# A nanobody against a Nostocales SDR oxidoreductase

The target is an NAD(P)-dependent oxidoreductase of the SDR family from Nostocales, possibly just one domain of it. The site spans β-strands, a neighboring helix and nearby loops.

Target sequence: MNHTLKNKRALITGGSRGIGAAIVKRLASVGADIALTYTSSPNQANEVVQAAEALGVQALAIQTGHKSFY

Starting nanobody: DVQLVESGGGLVNPGGSLRLSCAASGRTRTLGIQGWFRQAPGKEREFVVAILWDGRTYDAVSLEGRFTISRDNAKNTVYLQINSLRPEDTAVYYCASNRVSAPSEVRQLDFYRYWGQGTLVTVSS

A model of the two together, with the target as the first chain:
């Protein structure tokens, strides 16, 4: 795989499902480190994070739009 | 690819204080949540306190605010400050983390991917 984005960081909103997850995986496949945001389903976010890590990059998922309770 | 090592456990008197450390190594830039759990003899592992990537903290209400988490990003270390120690706080204390930040999951033991080996705190009775 060509790593044309090695040492670059990408922020992908809505990155845990659908088109966003596909973008995360594509950018990871060319070497970008990933920060993604998602609104629901931490399990889906974890799967996308693990897929990016398997492609050799670092990844972080941040839940947004979710109000924290105590 | 993240390693967590707790330290600072030991024997303490009731009413005393103790600070535990959890040093992280490896790929530590992408930790979305870091937390502390404990397991008393014969009991299940239970949530104590957590800190999110943005600095928000959550604690177990039953512990009445006696447990405080803090973080030193320069040292890749989180701390657990335990005040007003009681004999029932005797337990092995574990630090844990995940790359996913999820406020709704901070208390869920099976949400955390990375775990330390634990450090024993004994409070004399």
């Amino acid at each position: 795989m060509n790593h044309t984005l090695k040492n670059k960081r990408a922020l992908i909103t809505g990155g845990s499902r659908g088109i966003g997850a596909a973008i995360v995986k594509r950018l990871a496949s060319v070497g970008a480190d990933i920060a993604l945001t998602y609104t629901s389903s931490p399990n889906q976010a974890n799967e996308v994070v693990q897929a990016a890590e398997a492609l050799g990059v670092q990844a972080l998922a941040i839940q947004t739009g979710h109000k924290s309770f105590y | 690819d993240v390693q967590l090592v707790e330290s600072g456990g030991g024997l303490v008197n009731p009413g005393g204080s103790l600070r535990l450390s959890c040093a992280a190594s490896g790929r530590t830039r992408t930790l979305g949540i870091q937390g502390w759990f404990r397991q008393a003899p014969g009991k299940e592992r239970e949530f104590v306190v957590a800190i999110l990537w943005d600095g928000r903290t959550y604690d177990a209400v039953s512990l009445e605010g006696r447990f405080t988490i803090s973080r030193d990003n320069a040292k890749n270390t989180v701390y657990l400050q335990i005040n007003s120690l009681r004999p029932e706080d005797t337990a092995v204390y574990y630090c844990a983390s995940n790359r996913v930040s999820a406020p709704s999951e901070v208390r869920q033991l099976d949400f955390y991917r990375y775990w330390g080996q634990g450090t024993l705190v004994t409070v004399s009775s």

Numbering is sequential along each chain, with no antibody scheme. All structures and outcomes here are computed, and none has been tested experimentally. Each step is compared with the reference, meaning the best design so far.

## CDR3 and CDR1 along the target strand

Step 1 is S101A, and predicted binding is weaker. In the starting design, CDR3 residue S101 makes backbone hydrogen bonds with target Y38, A61 and Q63. The variant has no reliable pose. Alanine could in principle keep backbone bonds, so the contacts leave this unexplained.

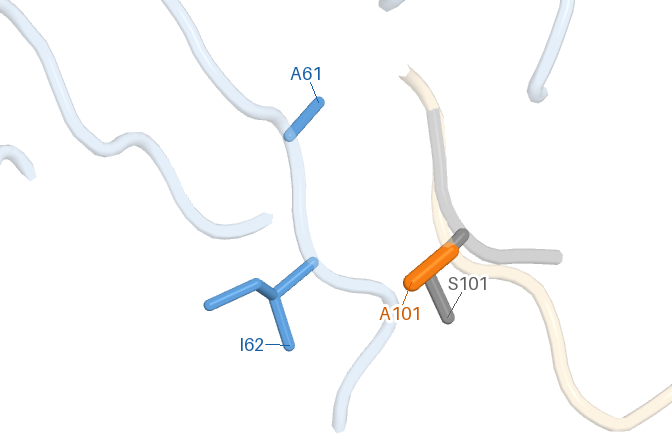
S101A near target A61 and I62, with the old side chain gray, the new one orange and target residues blue. Each close-up shows one of several predicted models, with close polar atoms joined by dashes; a bond that most other predictions lack is treated as absent in the text.

Step 2, T30S, is predicted to be neutral. Serine lies against target Q58, A59 and L60 just as threonine does, and its CDR1 neighbor R29 gains a backbone hydrogen bond to Q58. The threonine methyl seems dispensable, but the reference stays as it is.

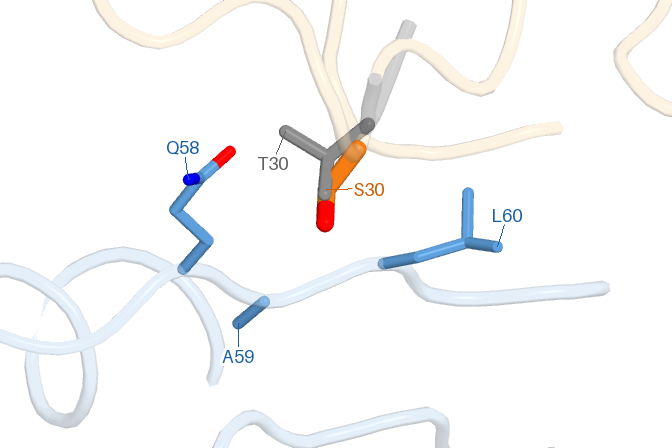
T30S beside target Q58, A59 and L60.

Step 3 is Y114T, and predicted affinity rises sharply, making this the new reference. The CDR3 tyrosine only grazes target E53, and threonine has no lasting target contact. The gains are in CDR1: T28 makes a backbone hydrogen bond to target Q58, while R29 bonds to the backbone of target N7 and rests against R9. Binder T30, V100 and E105 lose contact with target A59, A45 and P42, respectively. The effect looks indirect, perhaps because removing the ring lets the loops settle differently.

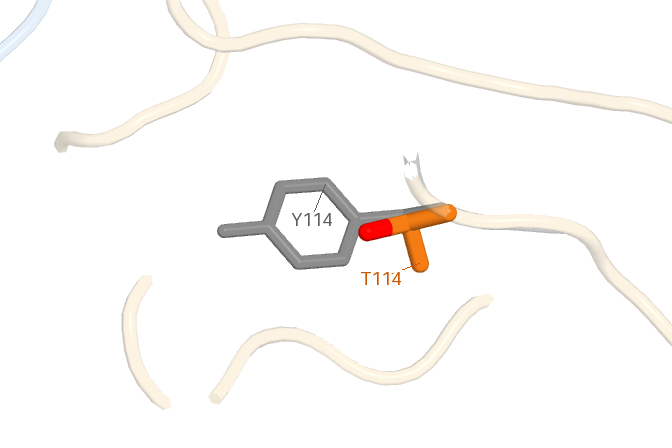
Y114T, with the old binder overlaid on the new pose and no target residue close enough to draw.

## CDR2 on the strand face, and the loops beside it

With W53F/V100I in step 4, predicted binding is essentially unchanged, and neither change is kept. Binder W53 covers a hydrophobic patch of target L11, A35, L60 and I62. Phenylalanine covers most of it, trading L11 for R9. In CDR3, isoleucine keeps valine's contact with target N46 and trades Y38 and A61 for V49. Both positions appear to allow a similar hydrophobic residue, at least in combination.

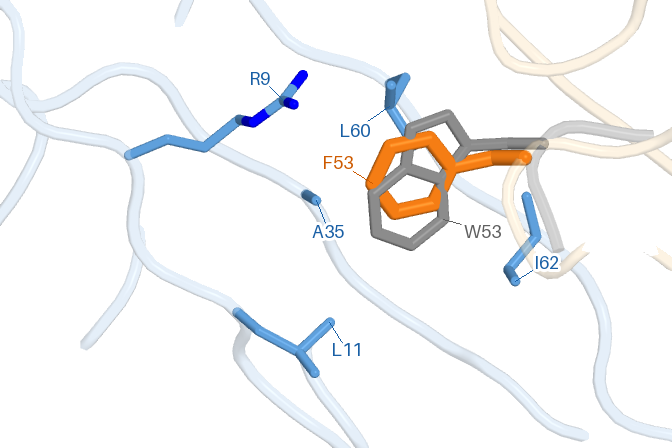
W53F among target R9, L11, A35, L60 and I62.

Step 5 is R27E/W53Y, and the predicted effect is strongly negative. Glutamate still touches target Q58 but cannot donate arginine's hydrogen bond to the V57 backbone. Tyrosine reaches only target L60 and I62, and binder T28 and R29 lose their bonds to Q58 and N7. The charge reversal, a hydroxyl on a greasy patch, or both could be responsible.

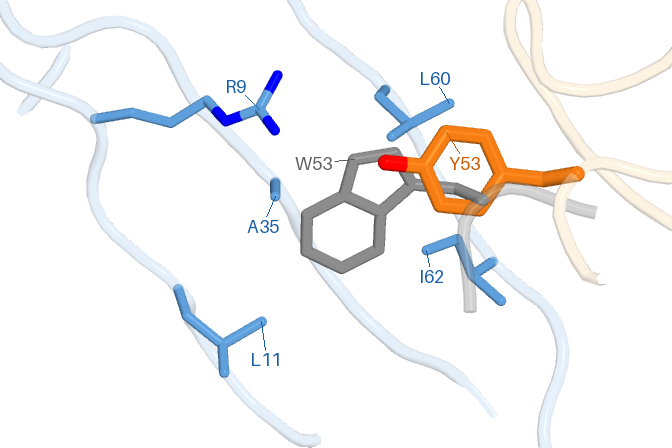
W53Y with target R9, L11, A35, L60 and I62.

Step 6, R56S/S101P, is predicted to be highly deleterious, and no dependable pose emerges. Binder R56 normally bonds to the backbone of target Q63, probably beyond serine's reach. Proline has no backbone NH and restricts the chain, a likely problem where CDR3 pairs with the target's strand. Either could account for the result.

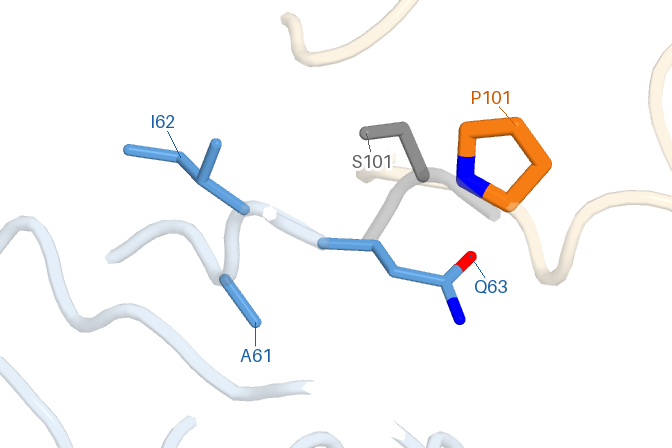
S101P beside target A61, I62 and Q63.

In step 7, T28S/R56K, predicted binding is much weaker. Serine loses threonine's backbone bond to target Q58, and lysine keeps the positive charge but not the bond to Q63. The pose moves, and binder R27 and R29 let go of the target backbone. Even this conservative pair disrupts the interface, though the two effects cannot be separated.

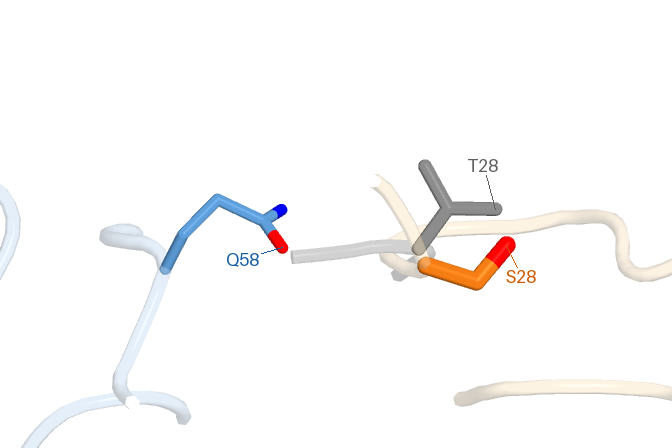
T28S near target Q58, with the old binder overlaid on the new pose.

Step 8 is S101R/A102T, and predicted affinity falls steeply. In the reference, binder S101 lies against target I62 and A102 against P42. The variant cannot be placed with confidence. Crowding is a plausible cause, since both side chains grow right where the backbones meet.

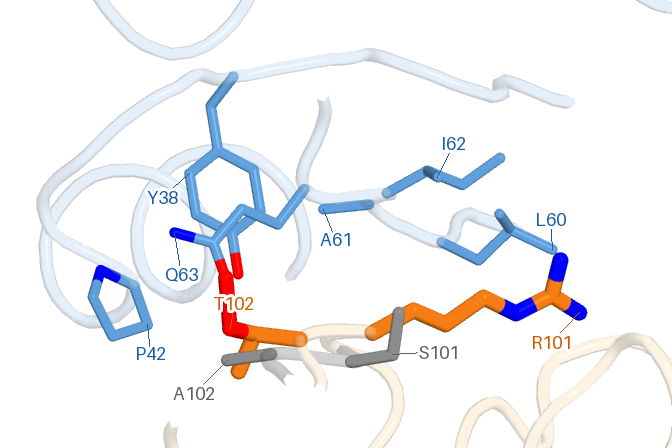
S101R and A102T amid target Y38, P42 and L60 through Q63.

Step 9, T28I/R29A, greatly reduces predicted binding. Binder R29 forms a salt bridge with target D33 and hydrogen bonds with N7 and Q58, despite sitting close to the like charge of target R9. Alanine gives all of this up, isoleucine loses the T28 bond to Q58, and the pose shifts. Losing R29's network is a likely contributor, but it is not isolated here.

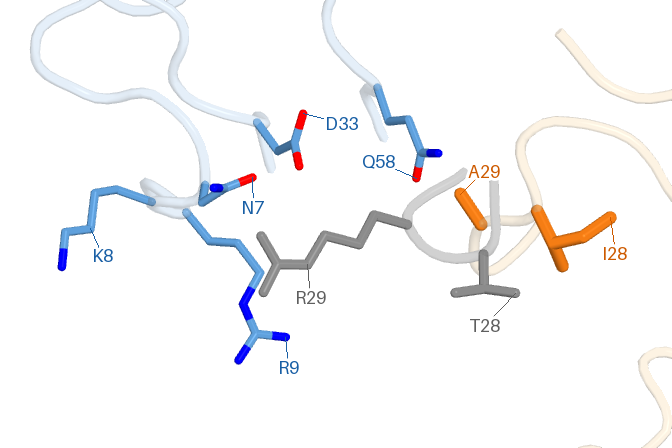
T28I and R29A near target N7, K8, R9, D33 and Q58.

Step 10 is R56F, and the predicted effect is negative. Phenylalanine cannot hydrogen bond to the backbone of target Q63 and finds no stable contact instead. Binder D54 also leaves target I62, although P103 gains H66. This single change suggests that arginine's long reach and hydrogen bond donors matter here.

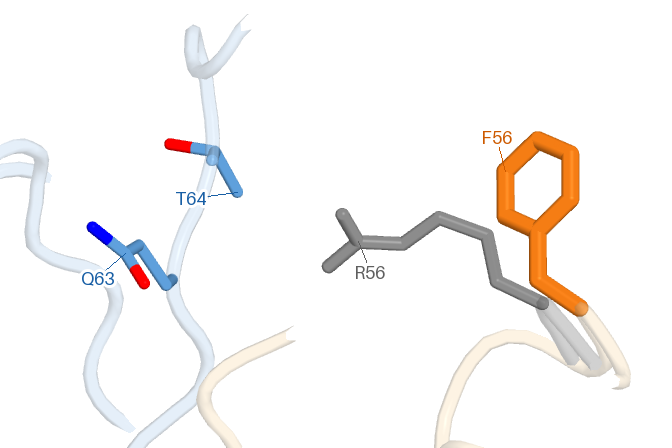
R56F near target Q63 and T64.

## Around target L60 and A61

Step 11, G32A/S101A, is predicted to be beneficial, and it becomes the reference. Binder G32 only brushes target L60 and I62, whereas alanine's methyl sits against L60. A101 keeps serine's backbone bonds to target Y38, A61 and Q63 and its contact with I62, so the hydroxyl is not needed for them. Better packing on L60 is a reasonable explanation, but G32A is never tried alone. S101A by itself weakens predicted binding in step 1, before Y114T, so its effect seems to depend on context.

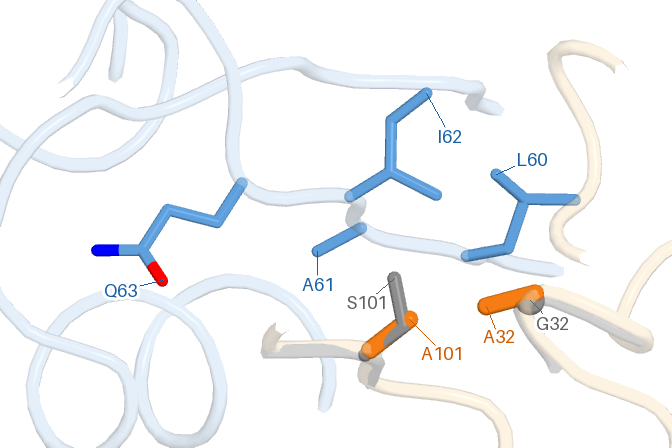
G32A and S101A along target L60, A61, I62 and Q63.

Step 12 is R56Q/R99F, and predicted binding is far weaker. Glutamine fails to hold target Q63. F99 keeps the backbone pairing with target A61 but loses arginine's salt bridge to E53 and contact with V49 on the helix. Binder R113 picks up E53, evidently without compensating, and R27 and R29 lose their bonds to the target backbone. Either substitution may contribute.

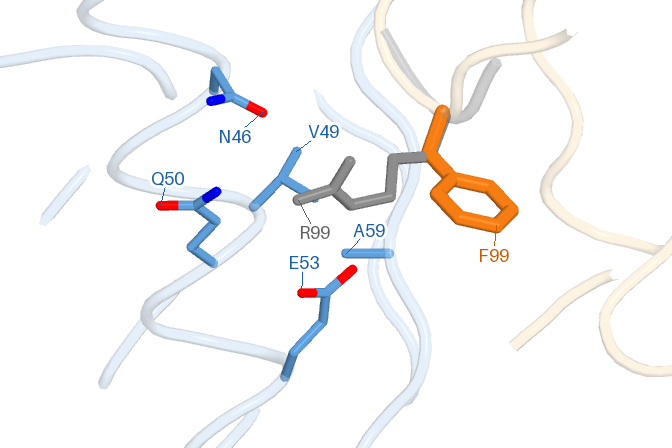
R99F facing target N46, V49, Q50, E53 and A59.

## CDR1 around target D33 and Q58

With R27L/R29N in step 13, predicted affinity drops a long way. Leucine still touches target Q58 but cannot bond to the V57 backbone. Asparagine hydrogen bonds to target R9, D33 and Q58, yet lacks the salt bridge and the bond to N7. Removing the like-charge contact with R9 apparently does not make up for losing both arginines.

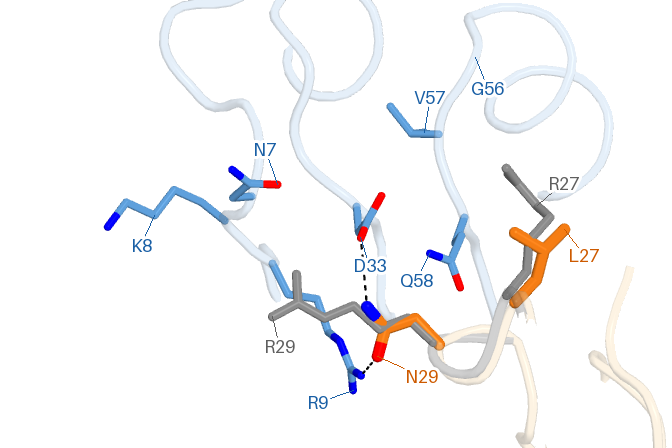
R27L and R29N near target N7, K8, R9, D33, G56, V57 and Q58.

Step 14, R29S/A32G, has a large negative predicted effect. Serine manages only a hydrogen bond to target Q58, and glycine largely withdraws from L60. Binder W53 also loses target A35 and L60, and T28 its bond to Q58. This suggests that CDR1 helps seat CDR2, without showing which change matters more.

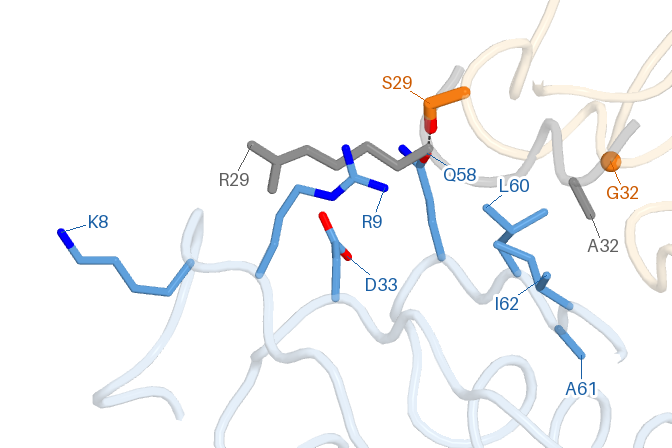
R29S and A32G with target K8, R9, D33, Q58, L60, A61 and I62.

Step 15 is T28Y/D54N, and predicted binding is markedly reduced. Tyrosine bonds to the backbone of target E53 and lies against V57 and Q58, but threonine's backbone bond to Q58 is gone. Binder R27 loses V57 and Q58, and R29 loses N7. In CDR2, asparagine drops aspartate's contact with target I62. The ring may be displacing its neighbors, though D54N could also contribute.

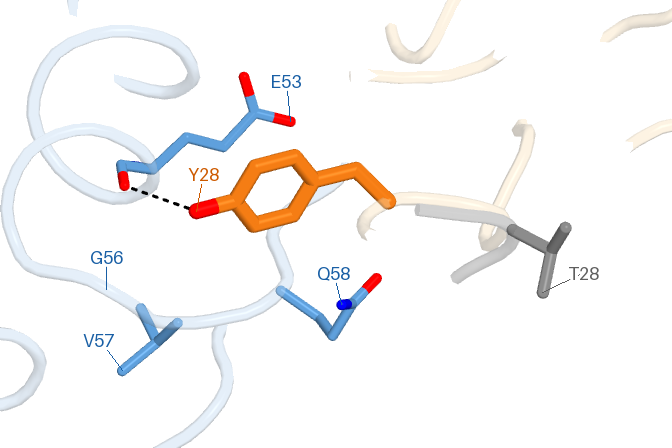
T28Y near target E53, G56, V57 and Q58, with the old binder overlaid on the new pose.

Step 16, L31F/A32D, is predicted to be strongly deleterious, and the pose becomes uncertain. In the reference, binder L31 just skims target L60, while A32 rests on it. A charge against that leucine is probably costly, and the bulkier phenylalanine may not fit either.

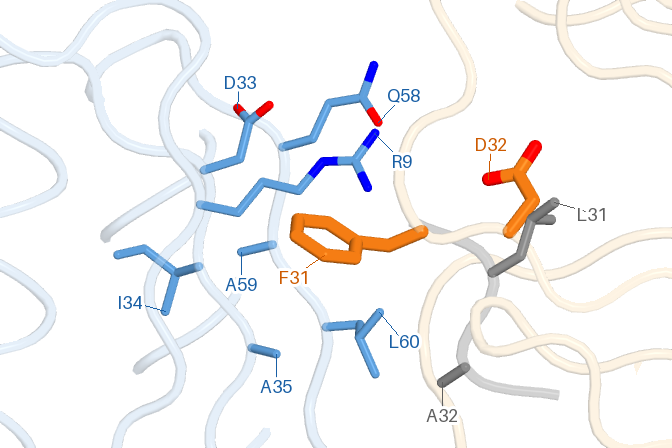
L31F and A32D near target R9, D33, I34, A35, Q58, A59 and L60.

## What the predictions favor

The best design is the one from step 11, carrying G32A/S101A/Y114T. Its predicted binding is much stronger than the starting design's, and its interface is modelled with confidence.

Final sequence: DVQLVESGGGLVNPGGSLRLSCAASGRTRTLAIQGWFRQAPGKEREFVVAILWDGRTYDAVSLEGRFTISRDNAKNTVYLQINSLRPEDTAVYYCASNRVAAPSEVRQLDFYRTWGQGTLVTVSS

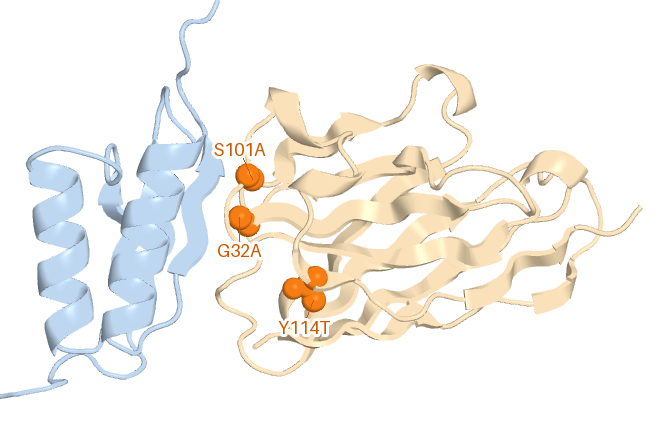
The final complex, with the target pale blue, the binder pale orange and side chains that differ from the start as orange spheres.

The predictions favor a CDR3 that pairs its backbone with target A61 and Q63 through binder positions 99 and 101, with a small residue at 101. The hydrophobic patch of target L11, A35, L60 and I62 suits a tryptophan, or possibly phenylalanine, at binder position 53, with alanine at 32 alongside. Threonine is preferred to tyrosine at 114, apparently for indirect reasons.

Around this core, the favored design uses arginines: R29 for target D33 and N7, R99 for E53, R27 for the V57 backbone and R56 for the Q63 backbone. Binder T28 holds target Q58 through its backbone. Of these, only R56 is tested alone, so the evidence for the rest comes from paired changes.

The predictions argue against replacing those arginines or T28, putting proline or a bulky residue at 101, and bringing charged or polar groups onto the hydrophobic patch.